# Editing a nanobody against a DUF3253 domain protein

The starting design is a nanobody (VHH) of 126 residues, set against a helix of a DUF3253 domain-containing protein from Alphaproteobacteria. All structures and outcomes here come from a computer model's assessment of the interface, not from measurement.

Target: MIDTNDADQNAASSGANAIGTSDPVAVDPVASVILEVLGAAKPGGFVSPEEVARAVAEARRKRNDPPDLWRRYLAAVKQQAIHLARAGEIQVLRKGQPVGDPARVKGVIRYRLPS

Starting nanobody: QVQLVESGGGLVQAGDSLRLSCAASGRISGTLYAGWFRQALGKEREFVAVIGWNLGITYYTDSVKGRFTISRDNAKNTVYLQMNSLKPEDTAVYYCARSLKIVHLPDFGESDFDYWGQGTQVTVSS

Backbone model:
């Protein structure tokens, strides 16, 4: 379903398939990259939206894509980071401190896993 | 219920290669990491290799670096472990595993993985 083959698994629920498996929450492919990048960072480390957008671009890069492909993903990264932060799965930081409303933060931001 | 099924194990001589495969019986939406663990007779199960599902970033335990390569095929929902230059010390039951939650590389353990296979035996004779 998701363009990244996200797809799903356990479920637990269904009568017809018995069984399907589905994960409890479908995860947007960009959100998954945010989480994967943060999981690979040093404990307590943080990353910029650009770092994540570059990771998305490299995972999707096709032959002859321009070096600045990552710019096309920056908005999606920021949108998904807000989603994850509101769900408590990451923190959005400004000046080293978690922000109150990640959707209204301005200026230079970073992302980090909650400690 | 999704099951992970390993295949490709067997008996080989030191220096040989084997390729393990791990297929999921159904779709596992939201996989973040896939990995291989192993358990030798009488020992605790230990980490071997892990790969990030989206980015392909890999980590290996020191004793297998340069000899083992983990890979995955997202479209086939399958994970592989290519094991080259096998040694008797690599003899173990190999288990594949998947995580749907954040794994803090390299500081992770078995509790960070949500799905496990039943295991496949690899025996390396000298």
């Amino acid at each position: 379903m998701i363009d990244t083959n996200d797809a799903d698994q356990n479920a637990a629920s269904s009568g017809a398939n018995a069984i399907g498996t589905s994960d409890p929450v479908a995860v947007d492919p960009v959100a998954s990259v945010i989480l994967e990048v943060l999981g690979a960072a040093k404990p307590g480390g943080f990353v910029s939206p650009e770092e994540v957008a570059r990771a998305v671009a490299e995972a999707r890069r096709k032959r002859n894509d321009p070096p600045d492909l990552w710019r096309r993903y920056l908005a999606a990264v920021k949108q998904q980071a807000i989603h994850l932060a509101r769900a408590g799965e990451i923190q959005v930081l400004r000046k080293g401190q978690p922000v109150g409303d990640p959707a209204r933060v301005k200026g230079v931001i970073r992302y980090r896993l909650p400690s | 219920q999704v099951q992970l099924v390993e295949s490709g194990g067997g008996l080989v001589q030191a220096g040989d290669s084997l390729r393990l495969s791990c297929a999921a019986s159904g779709r596992i939406s939201g996989t973040l990491y896939a990995g291989w663990f192993r358990q030798a007779l009488g020992k605790e199960r230990e980490f071997v290799a892990v790969i990030g599902w989206n980015l392909g970033i890999t980590y290996y335990t020191d004793s297998v670096k340069g000899r083992f390569t983990i890979s995955r095929d997202n479209a086939k929902n399958t994970v592989y472990l290519q094991m080259n230059s096998l040694k008797p010390e690599d003899t173990a039951v190999y288990y594949c595993a998947r995580s749907l939650k954040i794994v803090h590389l390299p500081d992770f353990g078995e509790s960070d993985f949500d799905y496990w296979g039943q295991g496949t035996q690899v025996t390396v004779s000298s």

Residues are numbered sequentially along each chain, not by an antibody scheme. In CDR1, the binder's Leu32 rests on the target's Ser32 and Leu35, and its Tyr33 hydrogen-bonds to the backbone of target Glu36. In CDR2, Asn54 and Leu55 both hydrogen-bond to that glutamate. Asn54 also meets the target's Val33, while Leu55 lies against its Glu36, Val37 and Ala55.

From CDR3, Ile102 contacts the target's Leu35 and Leu113, His104 also touches Leu113, and Leu105 makes a backbone-to-backbone hydrogen bond with target Gly39. Each variant is compared with its parent, the best design up to that point.

## 1. Positions 105 and 106 in CDR3

With phenylalanine in place of Leu105 and serine in place of Pro106, the variant is predicted to bind better. Phe105 keeps the backbone bond to the target's Gly39 and adds packing against Gly39 and Ala40, small residues that plausibly leave room for a flat ring. Ser106 only grazes target Pro43, where the proline had no lasting contact.

The binder also moves. Its Gly56 and Ile57 gain backbone hydrogen bonds to target Glu36, and Ile57 reaches Ala40, while its Leu32 and Asn54 lose their packing on the helix. Neither edit can be credited alone, and both carry forward.

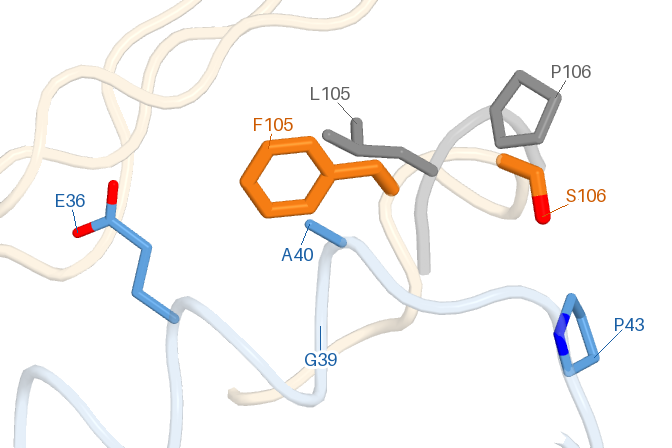
Phenylalanine in place of Leu105 and serine in place of Pro106, with old side chains in gray, new ones in orange and the target's Glu36, Gly39, Ala40 and Pro43 in blue. Here and below, any dashes link polar atoms that lie close in one sampled model; the text goes by what most predictions agree on, which may be fewer bonds.

## 2. Position 100 in CDR3

Phenylalanine in place of Leu100 scores level with the parent. The leucine only brushes the target's Ile19, and the ring finds no consistent partner, so the extra hydrophobic surface seems to go unused. Leu100 stays.

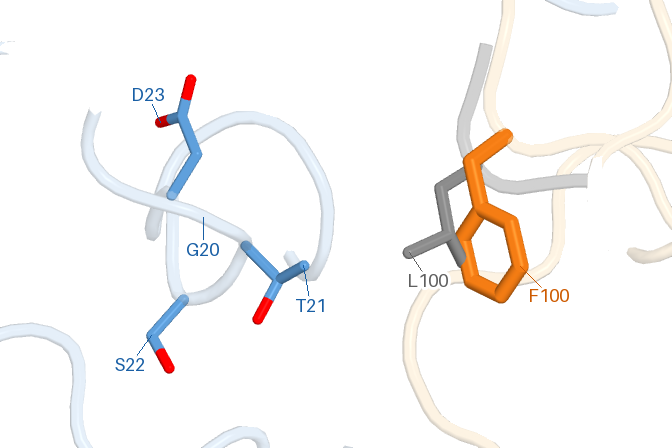
Phenylalanine in place of Leu100, with target residues Gly20 to Asp23.

## 3. Position 55 in CDR2

Methionine in place of Leu55 is predicted to diminish binding. Like leucine, it contacts the target's Val33, Glu36 and Ala55 and bonds to Glu36 through its backbone. It also reaches Ala59 as the binder shifts. The contacts do not explain the loss, though a flexible, unbranched chain may fit here less snugly. The edit is dropped.

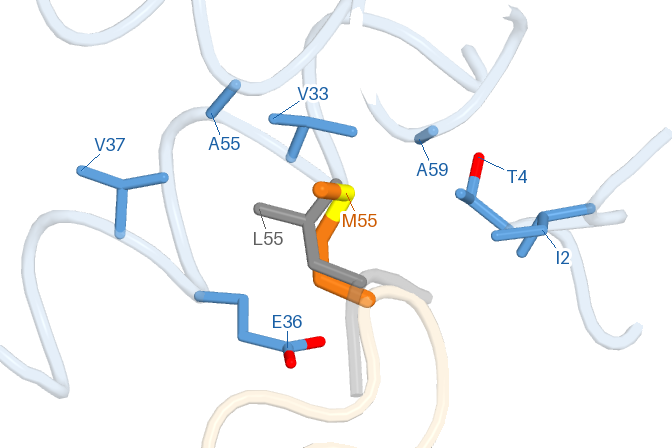
Methionine in place of Leu55, near the target's Val33, Glu36, Val37, Ala55 and Ala59.

## 4. Position 32 in CDR1 and position 55 in CDR2

Asparagine in place of Leu32, together with glutamate in place of Leu55, scores far below the parent. The model cannot place this variant with confidence, so its contacts are unknown. In the parent, Leu32 just skims the target's Ile19, while Leu55 covers its Val33, Glu36 and Ala55. A negative charge on that largely nonpolar patch, next to another glutamate, is a plausible problem, but the asparagine may contribute too. Both leucines remain.

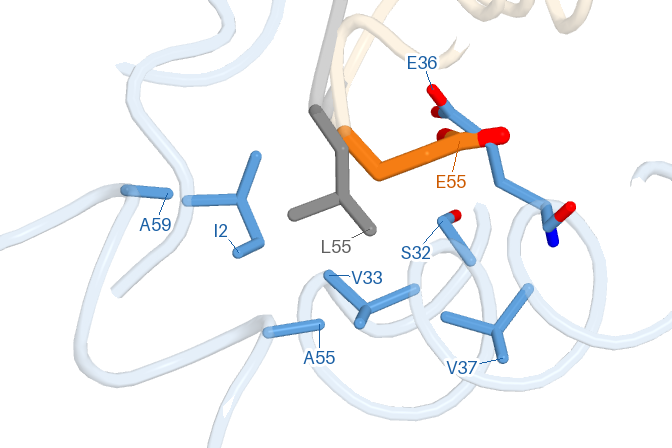
Glutamate in place of Leu55, laid onto the parent's pose, with the target's Val33, Glu36, Val37 and Ala55.

## 5. Position 54 in CDR2

For alanine in place of Asn54, the prediction is a large boost in binding. The parent's asparagine offers only a backbone hydrogen bond to target Glu36. Alanine keeps it and also nestles against the target's Ser32 and Val33. The binder resettles, so that its Trp53 gains a backbone bond to Glu36 and its Leu32 regains contact with target Leu35.

A smaller side chain likely lets CDR2 sit closer to the helix, with the backbone from Trp53 to Ile57 now cradling the glutamate. This variant becomes the parent.

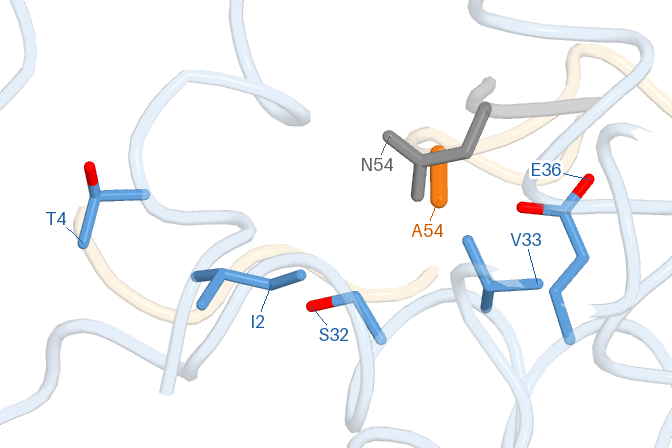
Alanine in place of Asn54, beside the target's Ser32, Val33 and Glu36.

## 6. Position 52 in CDR2

Threonine in place of Gly52 is predicted to bind far worse. Glycine hardly meets target Glu36, whereas threonine presses against it and forms a hydrogen bond. The binder is displaced, however. Although its Ile102 picks up target Gly39, its Ala54 leaves Ser32 and Val33, and its Gly56 loses the backbone bond to Glu36.

The branched side chain probably crowds the space around the glutamate, so that the new bond costs more than it brings. Gly52 is retained.

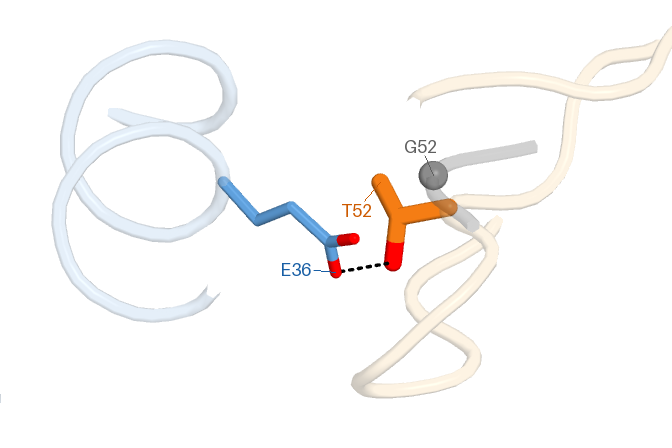
Threonine in place of Gly52, with the target's Glu36.

## 7. Position 113 in CDR3

Valine in place of the binder's Phe113 scores above the parent. Neither side chain has a sustained contact with the target, so contacts give no explanation. The binder's placement does change, perhaps because the smaller residue alters how CDR3 folds against the nanobody. Val113 is carried forward.

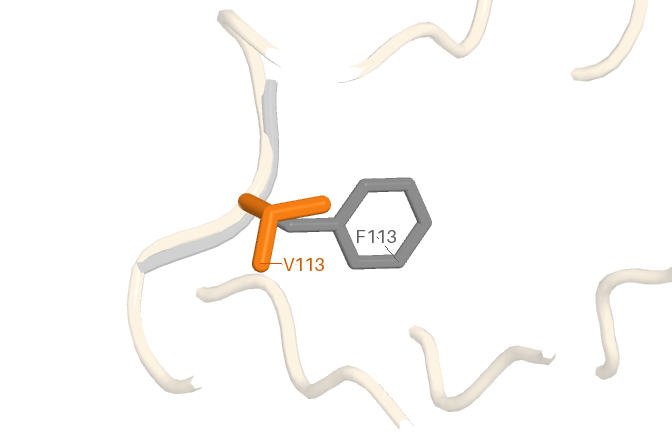
Valine in place of Phe113, with the old binder laid onto the new pose and no target residue near enough to draw.

## 8. Position 28 in CDR1

Threonine in place of Ile28 leaves predicted binding essentially unchanged. Neither residue engages the target, which fits the indifference to a nonpolar or polar side chain here. The parent keeps Ile28.

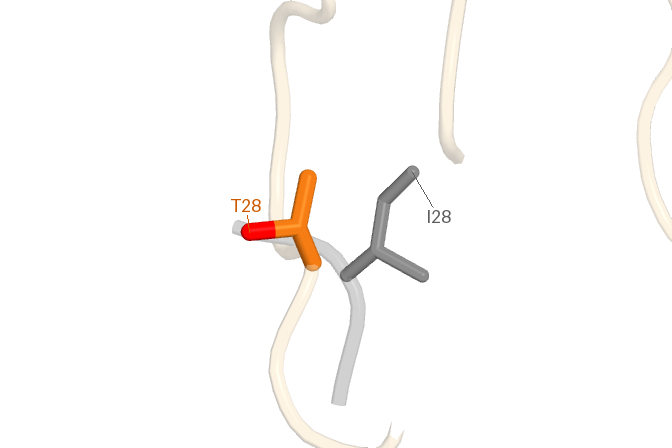
Threonine in place of Ile28, with no target residue close enough to show.

## 9. Position 27 in CDR1

A variant with phenylalanine in place of the binder's Arg27 scores about the same as the parent. Arginine forms a salt bridge with Asp23 in a target loop, while phenylalanine makes no stable contact and the binder repositions. The bridge appears to be worth little, as is common for charge pairs exposed to water. Arg27 stays.

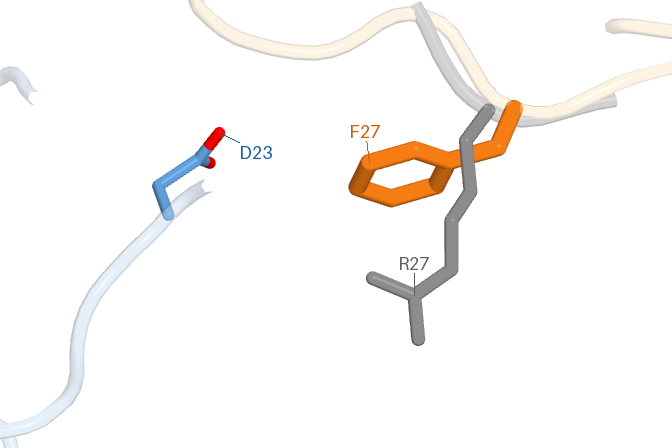
Phenylalanine in place of Arg27, with the old binder laid onto the new pose and the target's Asp23 shown.

## 10. Position 29 in CDR1

Predicted binding holds steady with phenylalanine in place of Ser29. Serine touches the target's Pro24 and hydrogen-bonds to its backbone. In a shifted pose, the ring still lies against Pro24 but cannot make that bond. Either the exchange is even or this loop contact matters little, and the edit is not kept.

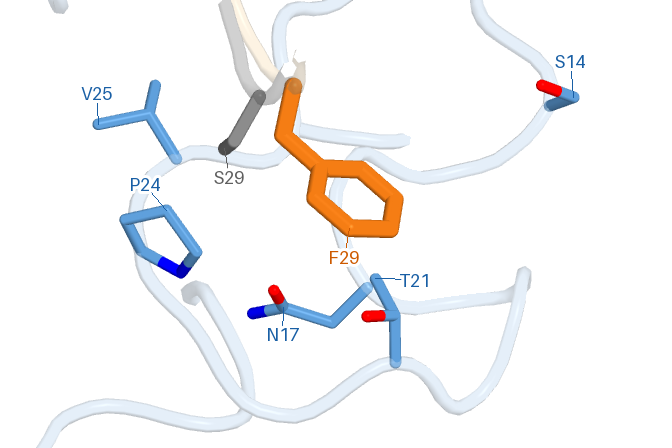
Phenylalanine in place of Ser29, near the target's Thr21, Pro24 and Val25.

## 11. Position 55 in CDR2

Phenylalanine in place of Leu55 scores below the parent. The backbone bond to target Glu36 survives, but the ring gives up leucine's packing against Val33 and Glu36 and lies on the target's Ala55, Glu58 and Ala59 instead. The binder moves, bringing its Ile57 onto target Val37.

Since methionine also falls short, this spot seems to favor leucine's compact, branched shape over hydrophobic reach. Leu55 remains.

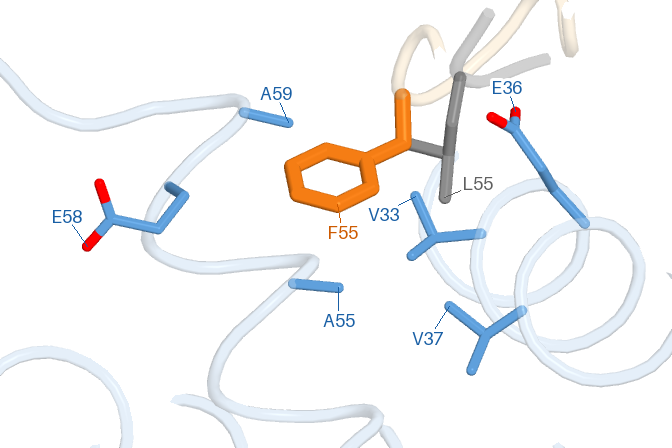
Phenylalanine in place of Leu55, among the target's Val33, Glu36, Val37, Ala55, Glu58 and Ala59.

## 12. Position 33 in CDR1

Leucine in place of the binder's Tyr33 is predicted to boost binding. By now the tyrosine has lost its original hydrogen bond and only skirts target Gly39, and leucine makes no regular target contact. No new interaction accounts for the gain, though removing a bulky, underused ring may ease the fit of neighboring loops. This variant is the new parent.

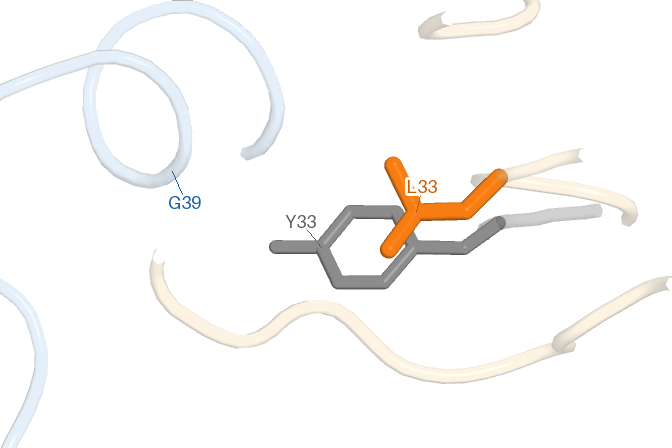
Leucine in place of Tyr33, with the target's Gly39.

## 13. Position 55 in CDR2 and position 104 in CDR3

Combining lysine in place of Leu55 with tyrosine in place of His104 gives far worse predicted binding. Lysine keeps leucine's contacts and adds packing and a hydrogen bond at target Ala55, the bond going to its backbone, but it brings a charge to a mostly nonpolar patch.

His104 hydrogen-bonds to the backbone of the target's Leu38 and Ala41, at the end of the helix, and sits against Pro43 and Leu113. Tyrosine touches Ala41, Lys42, Pro43 and Leu113 but loses those bonds. As the binder shifts, its Trp53 also lets go of Glu36. Either edit could be responsible, and neither is kept.

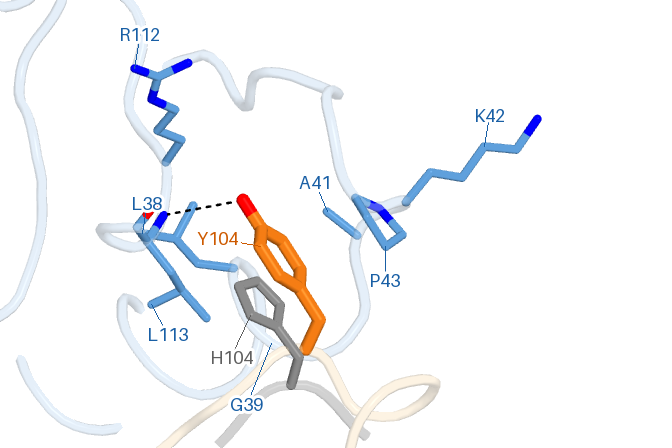
Tyrosine in place of His104, surrounded by the target's Leu38, Ala41, Lys42, Pro43 and Leu113.

## 14. Position 57 in CDR2

Lysine in place of Ile57 scores on a par with the parent. Both residues bond to target Glu36 through the backbone and lie against Glu36 and Ala40. The lysine's hydrocarbon stem can apparently stand in for isoleucine, and its charge forms no salt bridge with the glutamate. Ile57 stays.

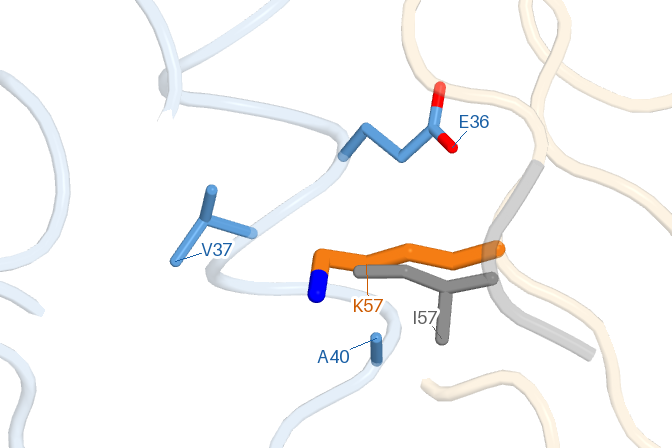
Lysine in place of Ile57, next to the target's Glu36, Val37 and Ala40.

## 15. Position 54 in CDR2 and position 107 in CDR3

Serine in place of Ala54, paired with asparagine in place of Asp107, makes no real difference to predicted binding. Despite some movement of the binder, serine preserves alanine's contact with target Ser32 and its backbone bond to Glu36, consistent with small size being what counts here. Either residue at 107 only glances off target Pro43. The parent is unchanged.

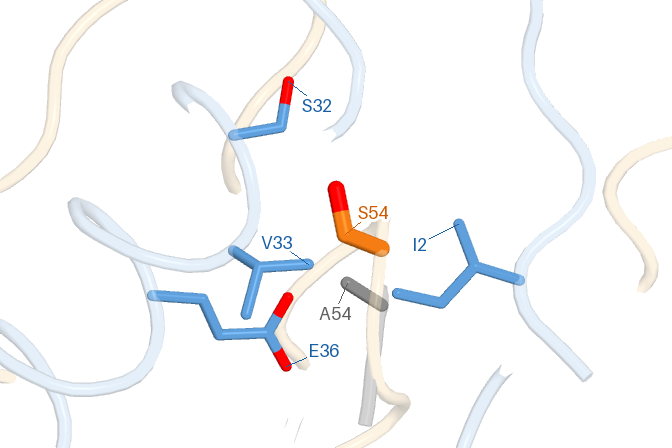
Serine in place of Ala54, beside the target's Ser32, Val33 and Glu36.

## The resulting design

The best design is variant 12, which carries Leu33, Ala54, Phe105, Ser106 and Val113. It scores far above the starting nanobody, and the model is confident in its interface.

Final nanobody: QVQLVESGGGLVQAGDSLRLSCAASGRISGTLLAGWFRQALGKEREFVAVIGWALGITYYTDSVKGRFTISRDNAKNTVYLQMNSLKPEDTAVYYCARSLKIVHFSDFGESDVDYWGQGTQVTVSS

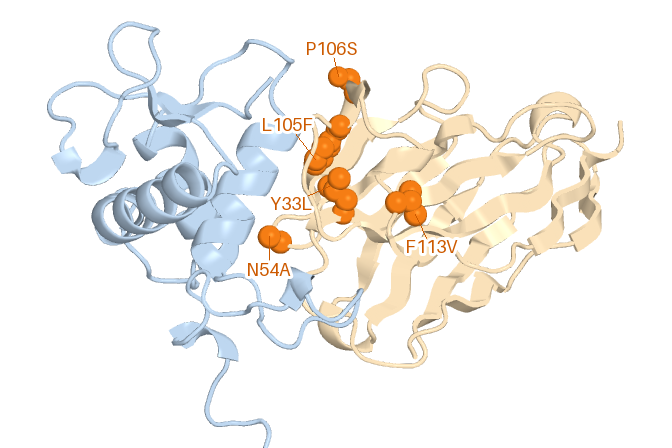
The final complex, with the target in pale blue, the binder in pale orange and the side chains that differ from the start as orange spheres.

## What the predictions favor against this target

The interface centers on the target's Glu36, held by the binder's backbone from Trp53 to Ile57. The predictions favor leaving that loop room, with glycine at 52 and a small residue such as alanine at 54. Leucine is preferred at 55, against target Val33 and Glu36, while 57 accepts isoleucine or lysine.

Nonpolar side chains cover the rest of the helix: the binder's Leu32 meets Val27, Ser32 and Leu35, its Ile102 meets Leu35 and Leu113, and its Phe105, introduced with Ser106, lies over Gly39 and Ala40. His104 supplies hydrogen bonds to the target backbone where the helix ends. Smaller aliphatic residues score above aromatic ones at binder positions 33 and 113, without direct contact, whereas the edits at 27, 28, 29 and 100 change little.

Avoid crowding position 52, even for a hydrogen bond, and avoid longer or bulkier hydrophobic residues at 55. Charges at 55, asparagine at 32 and tyrosine at 104 are also suspect, though each is tested only as part of a pair.